# Side-chain chemistry at a helical face of glutamyl-tRNA amidotransferase

A binder for this site has to cover a few nonpolar side chains without stranding the charged and polar groups around them. The target, a glutamyl-tRNA amidotransferase from Silvanigrellaceae (possibly a single domain of it), presents a largely helical face on which leucine and isoleucine lie among lysine, arginine and glutamine. All structures and effects on binding described here are computed estimates, not measurements.

Target sequence: MTTIRETLTSDLKQALKNHDKELTGVLRMLISAIQYGQTAAKPIAELDAVLSYRKQLLDALEMFPKESEKYTQTENELKLVEKYVPRAPTEQELFEIIRNKISQTPPQEKINIGSIMKEIKQLYPTCDGKAVMTLIQKEVSLNK

Starting binder, a 91-residue miniprotein: DRLIRRMRRIMRGFKYMSKEEMEDALKILAKEAGFNKAQAEILEDLLDIVIEAKEEKDKGDDGDEKDEIIEEAVEIMLDILEIAVERRRRQ

Here is the predicted structure of the unmutated complex.
């Protein structure tokens, strides 16, 4: 899989050729957010910059009147940003990873919950860490 | 301040430059801004958009369309360069 930055620049080329002003504007803001985050005193990951911009749009939706043009524009921009946010795993996808890791642990060894969480975060960086940890602990308990 | 104004003047002149002139100018500007590898890759991708649009303009009837693409890509390159310069001035 390519990086978020690489995906953004590829899509920007096509948006410019298609004269898609709304998408071009969103891509410009996302690229700027990533660059701003990379040059900060405490650099942040590309995904975190995208998520921060997404949160700004969500906060703006709460402030604008629902019938306003700005609300509709912000809602459309949010839909475009979602393309660049990795999807969350399904419960079944999580179960498969957890059960595979449990099955790979020899009976005399303690199941390493931290390594299971690490693998899930690597595959699904936007997952809800607390919800996933709860699920891991439940599955480990059921398979003692 | 003076660096940012010079960058703007040079970059907005890209539409009048040859491919080699743009590549040379970008190398100088990126070095002055202190770009790391990732920042340079983004600028190179954007420069490729400008170069491709200029080549298509030379071949086709849609020059105004290609000028708009060039101008928008250049402005995004400027955004990136200016962010880097502003951050270095704070350090």
């Amino acid at each position: 899989m390519t990086t978020i930055r690489e995906t953004l620049t590829s899509d920007l080329k096509q948006a410019l050729k298609n004269h898609d002003k709304e998408l071009t504007g969103v891509l410009r803001m996302l690229i700027s957010a990533i660059q701003y985050g990379q040059t900060a005193a405490k650099p942040i990951a590309e995904l975190d910059a995208v998520l921060s911009y997404r949160k700004q749009l969500l906060d703006a939706l709460e402030m604008f009147p629902k019938e306003s043009e700005k609300y509709t524009q912000t809602e459309n921009e949010l839909k475009l940003v979602e393309k660049y946010v990795p999807r969350a795993p399904t419960e079944q996808e999580l179960f498969e990873i957890i059960r595979n890791k449990i099955s790979q642990t020899p009976p005399q060894e303690k199941i390493n919950i931290g390594s299971i969480m690490k693998e899930i975060k690597q595959l699904y960086p936007t997952c809800d860490g607390k919800a996933v940890m709860t699920l891991i602990q439940k599955e480990v308990s059921l398979n003692k | 301040d003076r660096l940012i104004r010079r960058m703007r003047r040079i970059m907005r002149g890209f539409k009048y430059m040859s491919k080699e002139e743009m590549e040379d100018a970008l190398k100088i500007l990126a070095k002055e801004a202190g770009f790391n590898k990732a920042q340079a890759e983004i600028l190179e991708d954007l420069l490729d958009i400008v170069i491709e649009a200029k080549e298509e303009k030379d071949k086709g009837d849609d020059g105004d369309e290609k000028d708009e693409i060039i101008e928008e890509a250049v402005e995004i390159m400027l955004d990136i360069l200016e962010i880097a310069v502003e951050r270095r001035r704070r350090q």

The binder meets the target through helices 3 and 4. Each variant carries one or more swaps and is compared with the baseline, the best design up to that point.

## The binder's loop and the long helices

F35M, in a binder loop, improves the modelled interface. The phenylalanine has no lasting contact with the target, and the methionine only grazes target Q35. Elsewhere, binder D45 loses its hydrogen bond to target T9 and binder I83 loses its packing against Q35, so the contacts do not explain the gain. F35M enters the baseline.

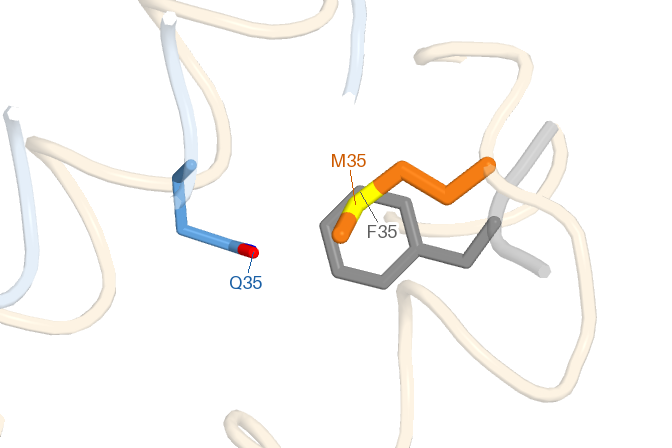
F35M near target Q35, with the old side chain gray, the new one orange and target residues blue. Throughout, dashed lines are the polar contacts of just the one model drawn; a bond that most other predictions lack is treated as absent in the text.

With E41Y, I49D, E56H and E75W together, the modelled interface deteriorates sharply. No reliable placement of the binder emerges. In the baseline, E41 forms a salt bridge with target R5, I49 rests against target K13, and E56 and E75 lightly touch target K17 and R28. Removing three acids from a basic surface and putting a charge at a packing position could both be costly, but their effects cannot be separated.

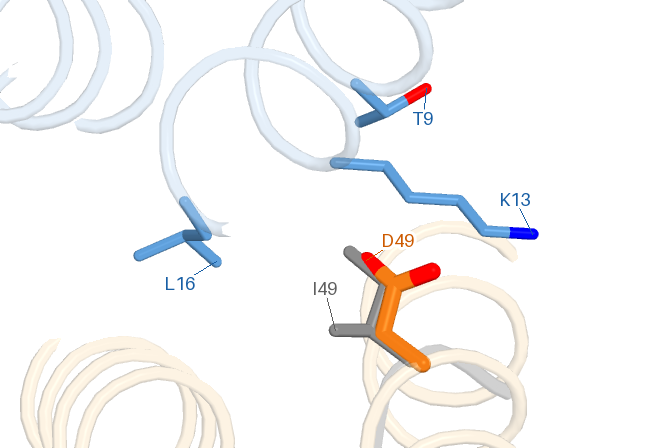
I49D with target T9, K13 and L16, the variant laid onto the earlier design's pose.

The modelled interface deteriorates under E41M, L46Q, E52R and E72D. The binder adopts a different pose. Position 41 trades its salt bridge with target R5 for packing against R28, and position 46 goes from brushing target L12 to hydrogen bonding with Q35. Position 52 leaves its salt bridges with target K13 and K17 to lie against Y36 and T39, while position 72 moves from target L16 and T24 to pair with R5. The charge reversal beside two lysines may contribute, although no swap is isolated.

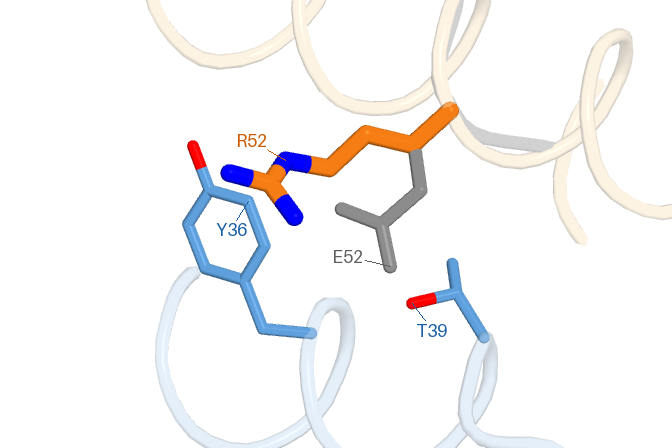
E52R with target Y36 and T39, the old binder laid onto the new pose.

## Contacts along helices 3 and 4

Q39A makes the modelled interface deteriorate. Binder Q39, on helix 3, has a hydrogen bond to target Q35 that involves the backbone, whereas alanine makes only glancing contact. In this baseline the longer polar residue appears to help seat the helix.

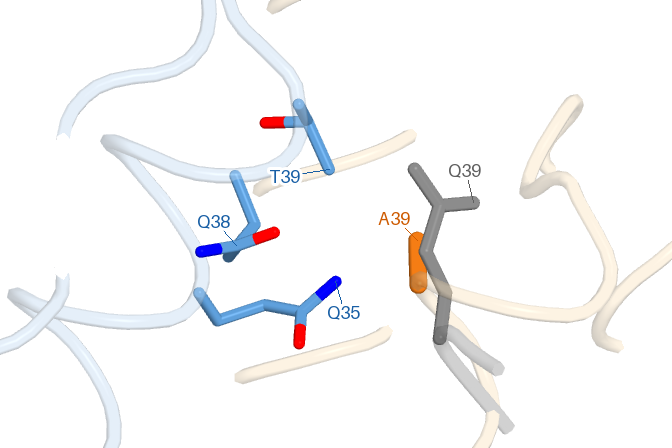
Q39A with target Q35, Q38 and T39.

I42L leaves the modelled interface essentially unchanged. On helix 3, isoleucine contacts target R5, T9 and I31, and leucine retains R5 and I31. Binder Q39, I76 and I80 gain contacts, while binder R87 loses a hydrogen bond to target Y36. Either isomer seems to fit, and the baseline keeps isoleucine.

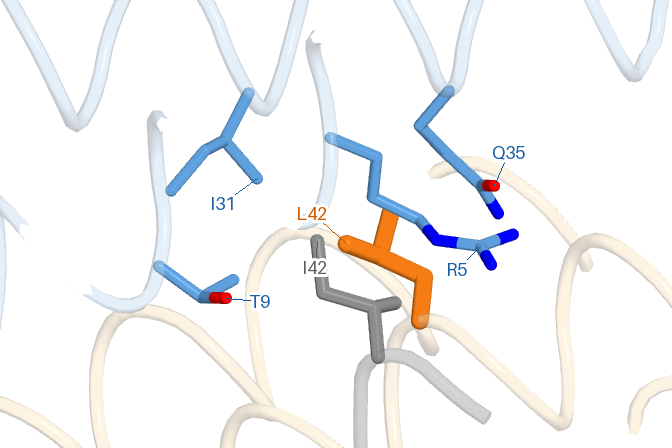
I42L with target R5, T9, I31 and Q35.

After I69L, on helix 4, the modelled interface deteriorates. Leucine preserves the contact with target L16 and adds K17, but binder I42 loses its hold on target T9. The different branching may shift how the helices sit, though the local contacts offer no clear explanation.

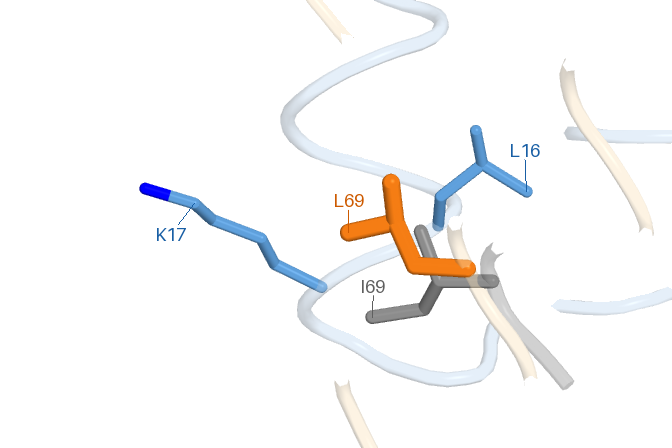
I69L with target L16 and K17.

## The region of target Q35 to T39

R87A improves the modelled interface. The arginine, near the end of helix 4, hydrogen bonds to target Y36, including its backbone, and to T39, and lies against both and A40. Alanine keeps only a nonpolar contact with T39, while binder I83 regains its packing against target Q35. A long, flexible, charged side chain may cost more here than its hydrogen bonds return. R87A joins F35M in the baseline.

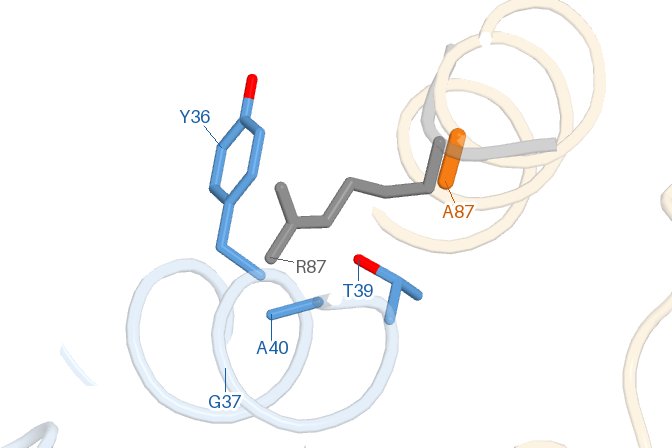
R87A with target Y36, G37, T39 and A40.

On this new baseline, Q39A again causes the modelled interface to deteriorate. Glutamine now merely skims target Q35, Q38 and T39, and alanine skims the first two. So small a change in contacts does little to account for the result.

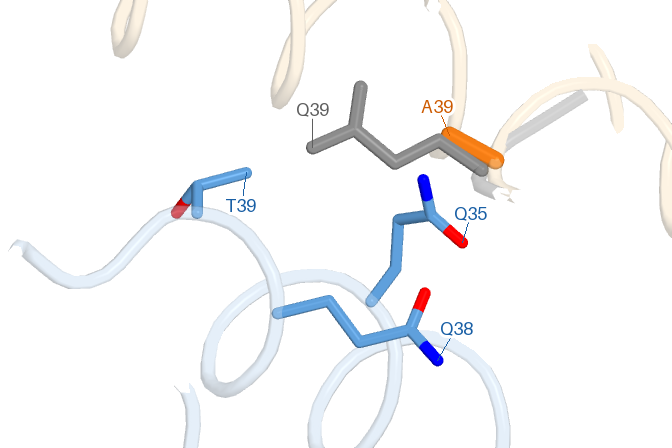
Q39A with target Q35, Q38 and T39.

The modelled interface deteriorates with I83N. Isoleucine on helix 4 covers target S32, Q35 and Y36, whereas asparagine offers a hydrogen bond to Q35. Binder I80 and Q91 also gain hydrogen bonds involving backbone atoms, to target Q35 and T39 respectively. These polar links apparently cannot replace the lost nonpolar cover.

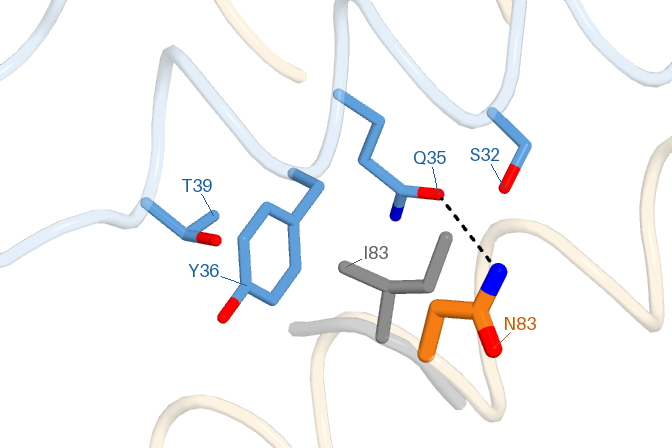
I83N with target S32, Q35, Y36 and T39.

## The nonpolar centre and its rim

Combining E41P, I49K, E65R and A87K makes the modelled interface deteriorate severely. The binder's position becomes uncertain. In the baseline, E41 pairs with target R5, I49 sits against target L12 and K13, E65 hydrogen bonds to target H19, and A87 touches target T39. Proline can disrupt a helix, and added positive charge should suit this basic face poorly, but any of the swaps could be responsible.

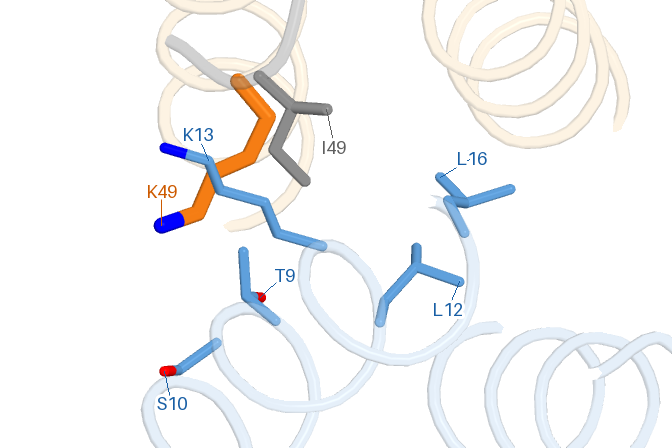
I49K with target T9, S10, L12, K13 and L16.

A38N, on helix 3, leaves the modelled interface about where it was. Alanine and asparagine both lie at the fringe of target R5 and Q38, and the added amide finds no firm partner. The swap is not retained.

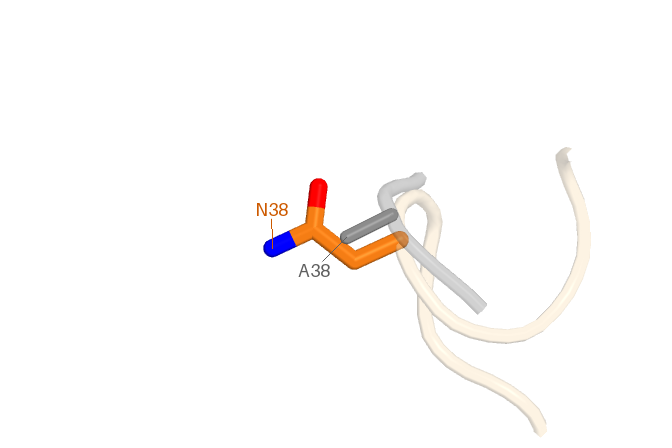
A38N, with no target residue close enough to be drawn.

Under A38D, E56M, E68N and E75W, the modelled interface deteriorates greatly. Positions 56 and 68 give up their salt bridges with target K17 and K21 and make no persistent contact instead. W75 leans on target R28, which the glutamate only approached, D38 remains marginal to target R5, and binder I42 loses target T9. The missing charge pairs are a plausible cause, though neither is tested alone here.

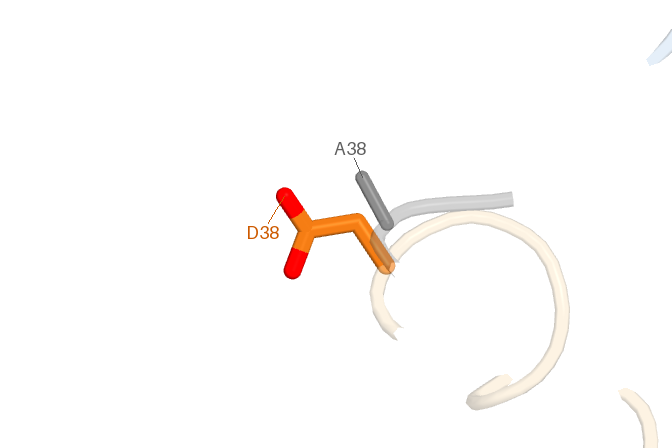
A38D, with no target residue close enough to be drawn.

I76R alone makes the modelled interface deteriorate drastically. The prediction no longer settles on a pose. Isoleucine, in the middle of helix 4, nestles against target L12 and R28. Arginine would put a positive charge next to both a leucine and another arginine, probably combining poor burial with repulsion.

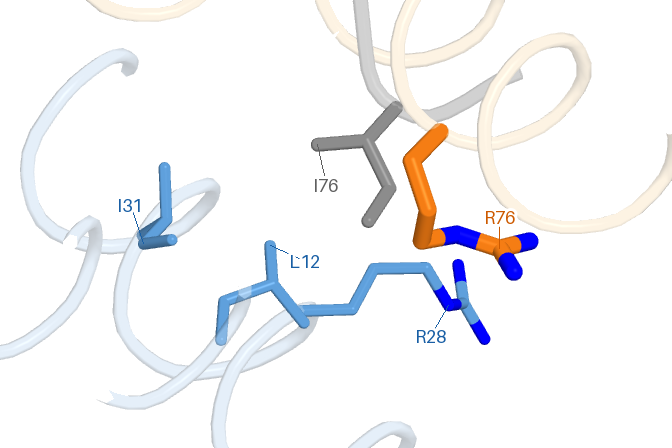
I76R with target L12, R28 and I31.

## Around target Q35 and H19

The modelled interface deteriorates markedly with M35N, E65D, I83M and A87S. The loop residue loses its faint contact with target Q35, and D65 keeps the hydrogen bond to target H19 without the packing. M83 covers the same target residues as isoleucine, and S87 adds a hydrogen bond to target T39. Binder Q39 and E68 gain contacts with target Q35 and H19, while binder I42 loses T9. These modest changes do not explain so large a decline.

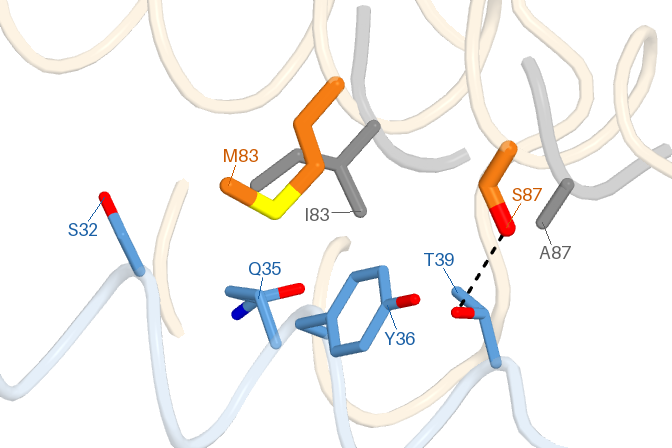
I83M and A87S with target S32, Q35, Y36 and T39.

With Q39A, K59A, E65D and I80L, the modelled interface deteriorates. A39 retains just a light touch on target Q35, position 59 stays clear of the target, and D65 lies against target H19 without the hydrogen bond. L80 contacts target I31 and Q35, as isoleucine does. Q39A is unfavorable alone on this baseline and could account for the result.

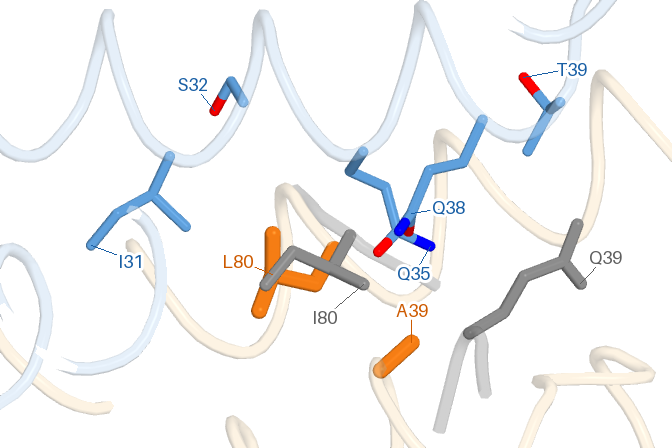
I80L and Q39A with target I31, S32, Q35, Q38 and T39.

Together, I10T, K27E, A38N and I80N improve the modelled interface. Positions 10 and 27, on helices 1 and 2, make no sustained target contact before or after. N38 now hydrogen bonds to target Q38 and rests against it. N80 gives up isoleucine's contact with target I31 but stays against Q35 and adds a hydrogen bond to it. Binder Q39 also bonds to and presses against Q35, and binder I42 shifts toward it from target T9 and I31.

Amides can both donate and accept hydrogen bonds, so this cluster plausibly complements the target's glutamines. However, A38N alone is neutral and the other swaps are not isolated, so the gain belongs to the set. All four enter the baseline.

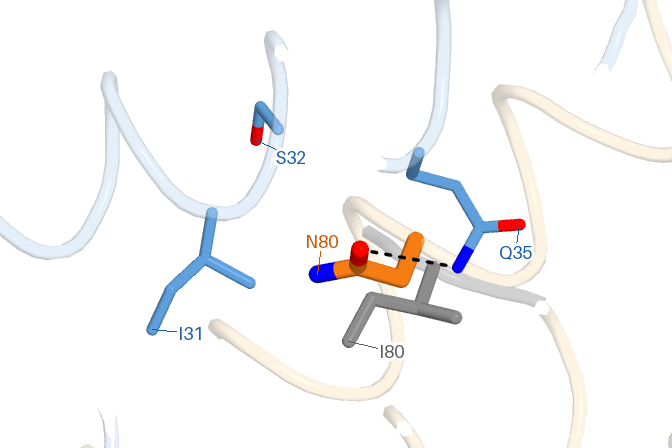
I80N with target I31, S32 and Q35.

## Polar side chains at the edges

E65D makes no appreciable difference to the modelled interface. The shorter acid on helix 4 loses packing against target H19 but preserves the hydrogen bond, which seems sufficient here. The baseline keeps glutamate.

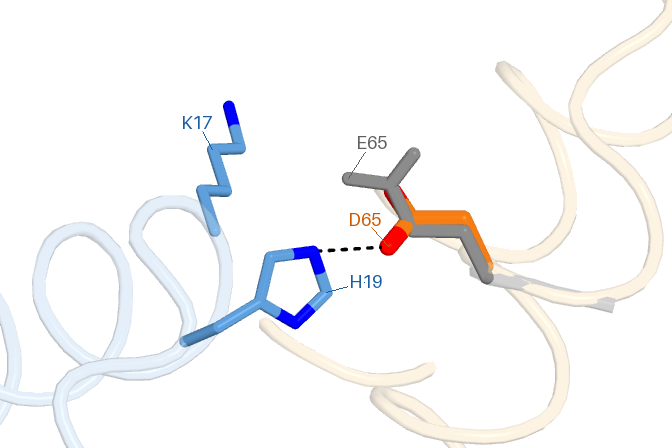
E65D with target K17 and H19.

With Q39A on the present baseline, the modelled interface holds level. Glutamine's hydrogen bond to target Q35 and its packing against Q35 and Q38 give way to a backbone hydrogen bond with Q35. Binder N36 gains a bond to the backbone of target Q38, and binder N80 exchanges its bond to Q35 for one involving the backbone. The surrounding amides may now compensate for a loss that earlier baselines do not tolerate. Q39 stays.

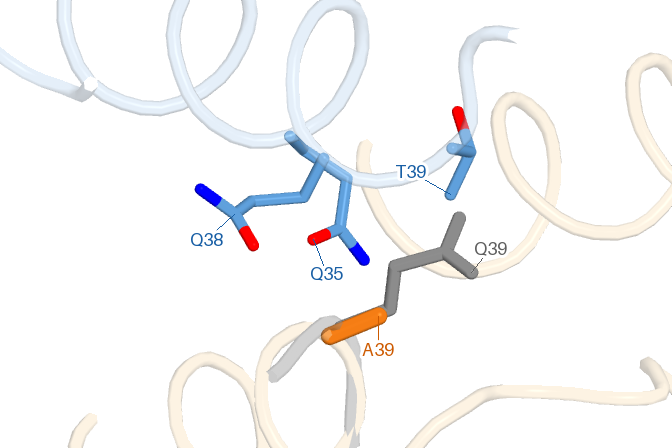
Q39A with target Q35, Q38 and T39.

E68D also leaves the modelled interface much the same. Aspartate on helix 4 no longer reaches target K21, and binder E72 loses its salt bridge to that lysine as well. Pairing with K21 thus appears dispensable in this setting. The swap is not carried forward.

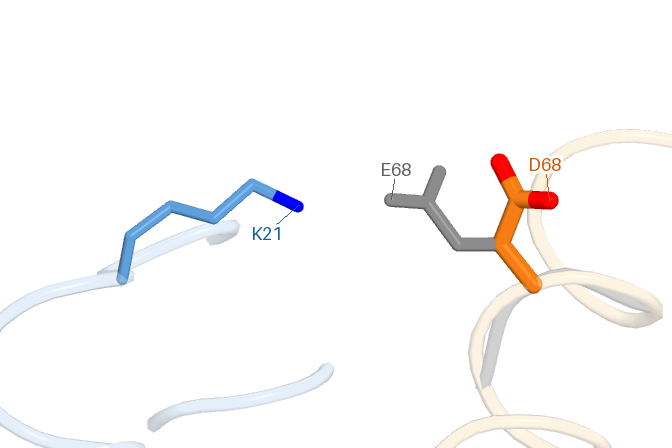
E68D with target K21.

## The resulting design

The best design carries I10T, K27E, F35M, A38N, I80N and R87A. Its modelled interface is greatly improved over the start and is predicted with confidence.

Final sequence: DRLIRRMRRTMRGFKYMSKEEMEDALEILAKEAGMNKNQAEILEDLLDIVIEAKEEKDKGDDGDEKDEIIEEAVEIMLDNLEIAVEARRRQ

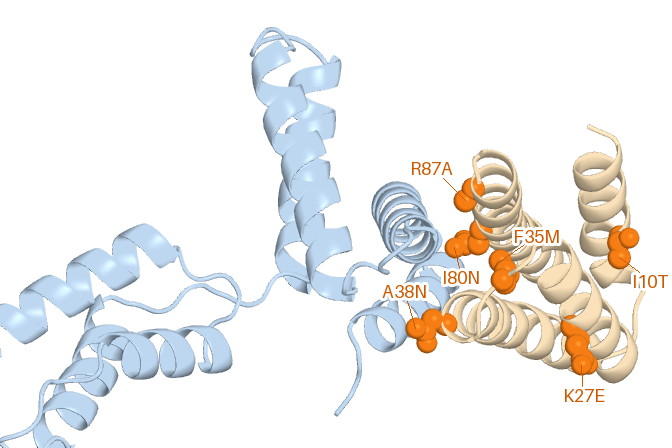
The whole final complex, with the target pale blue, the binder pale orange and side chains that differ from the start as orange spheres.

## What this target wants from a binder

The predictions favor a nonpolar core built from binder I42, L46, I49, I69, I76 and I83. The clearest evidence is for I76, against target L12 and R28, and I83, against target S32, Q35 and Y36. Position 42 accepts leucine, whereas position 69 prefers isoleucine.

Around this core, the favored design sets acids opposite basic target residues: E41 and D45 at R5, E52 at K13 and K17, E56 at K17, and D79 at R28. Their individual contributions are untested. The bridges to target K21 appear less important, and either acid at binder position 65 can serve target H19.

Near target Q35 and Q38, the predictions favor binder amides N38, Q39 and N80, introduced or retained as a group, although Q39 becomes dispensable in the final setting. Beside target T39, alanine is preferred to arginine at position 87.

The changes to avoid are a positive charge at position 76, a small polar residue at 83, and combinations that strip several acids from the rim or put charge at position 49. Extra hydrogen bonds do not by themselves predict stronger binding, especially when they replace nonpolar packing.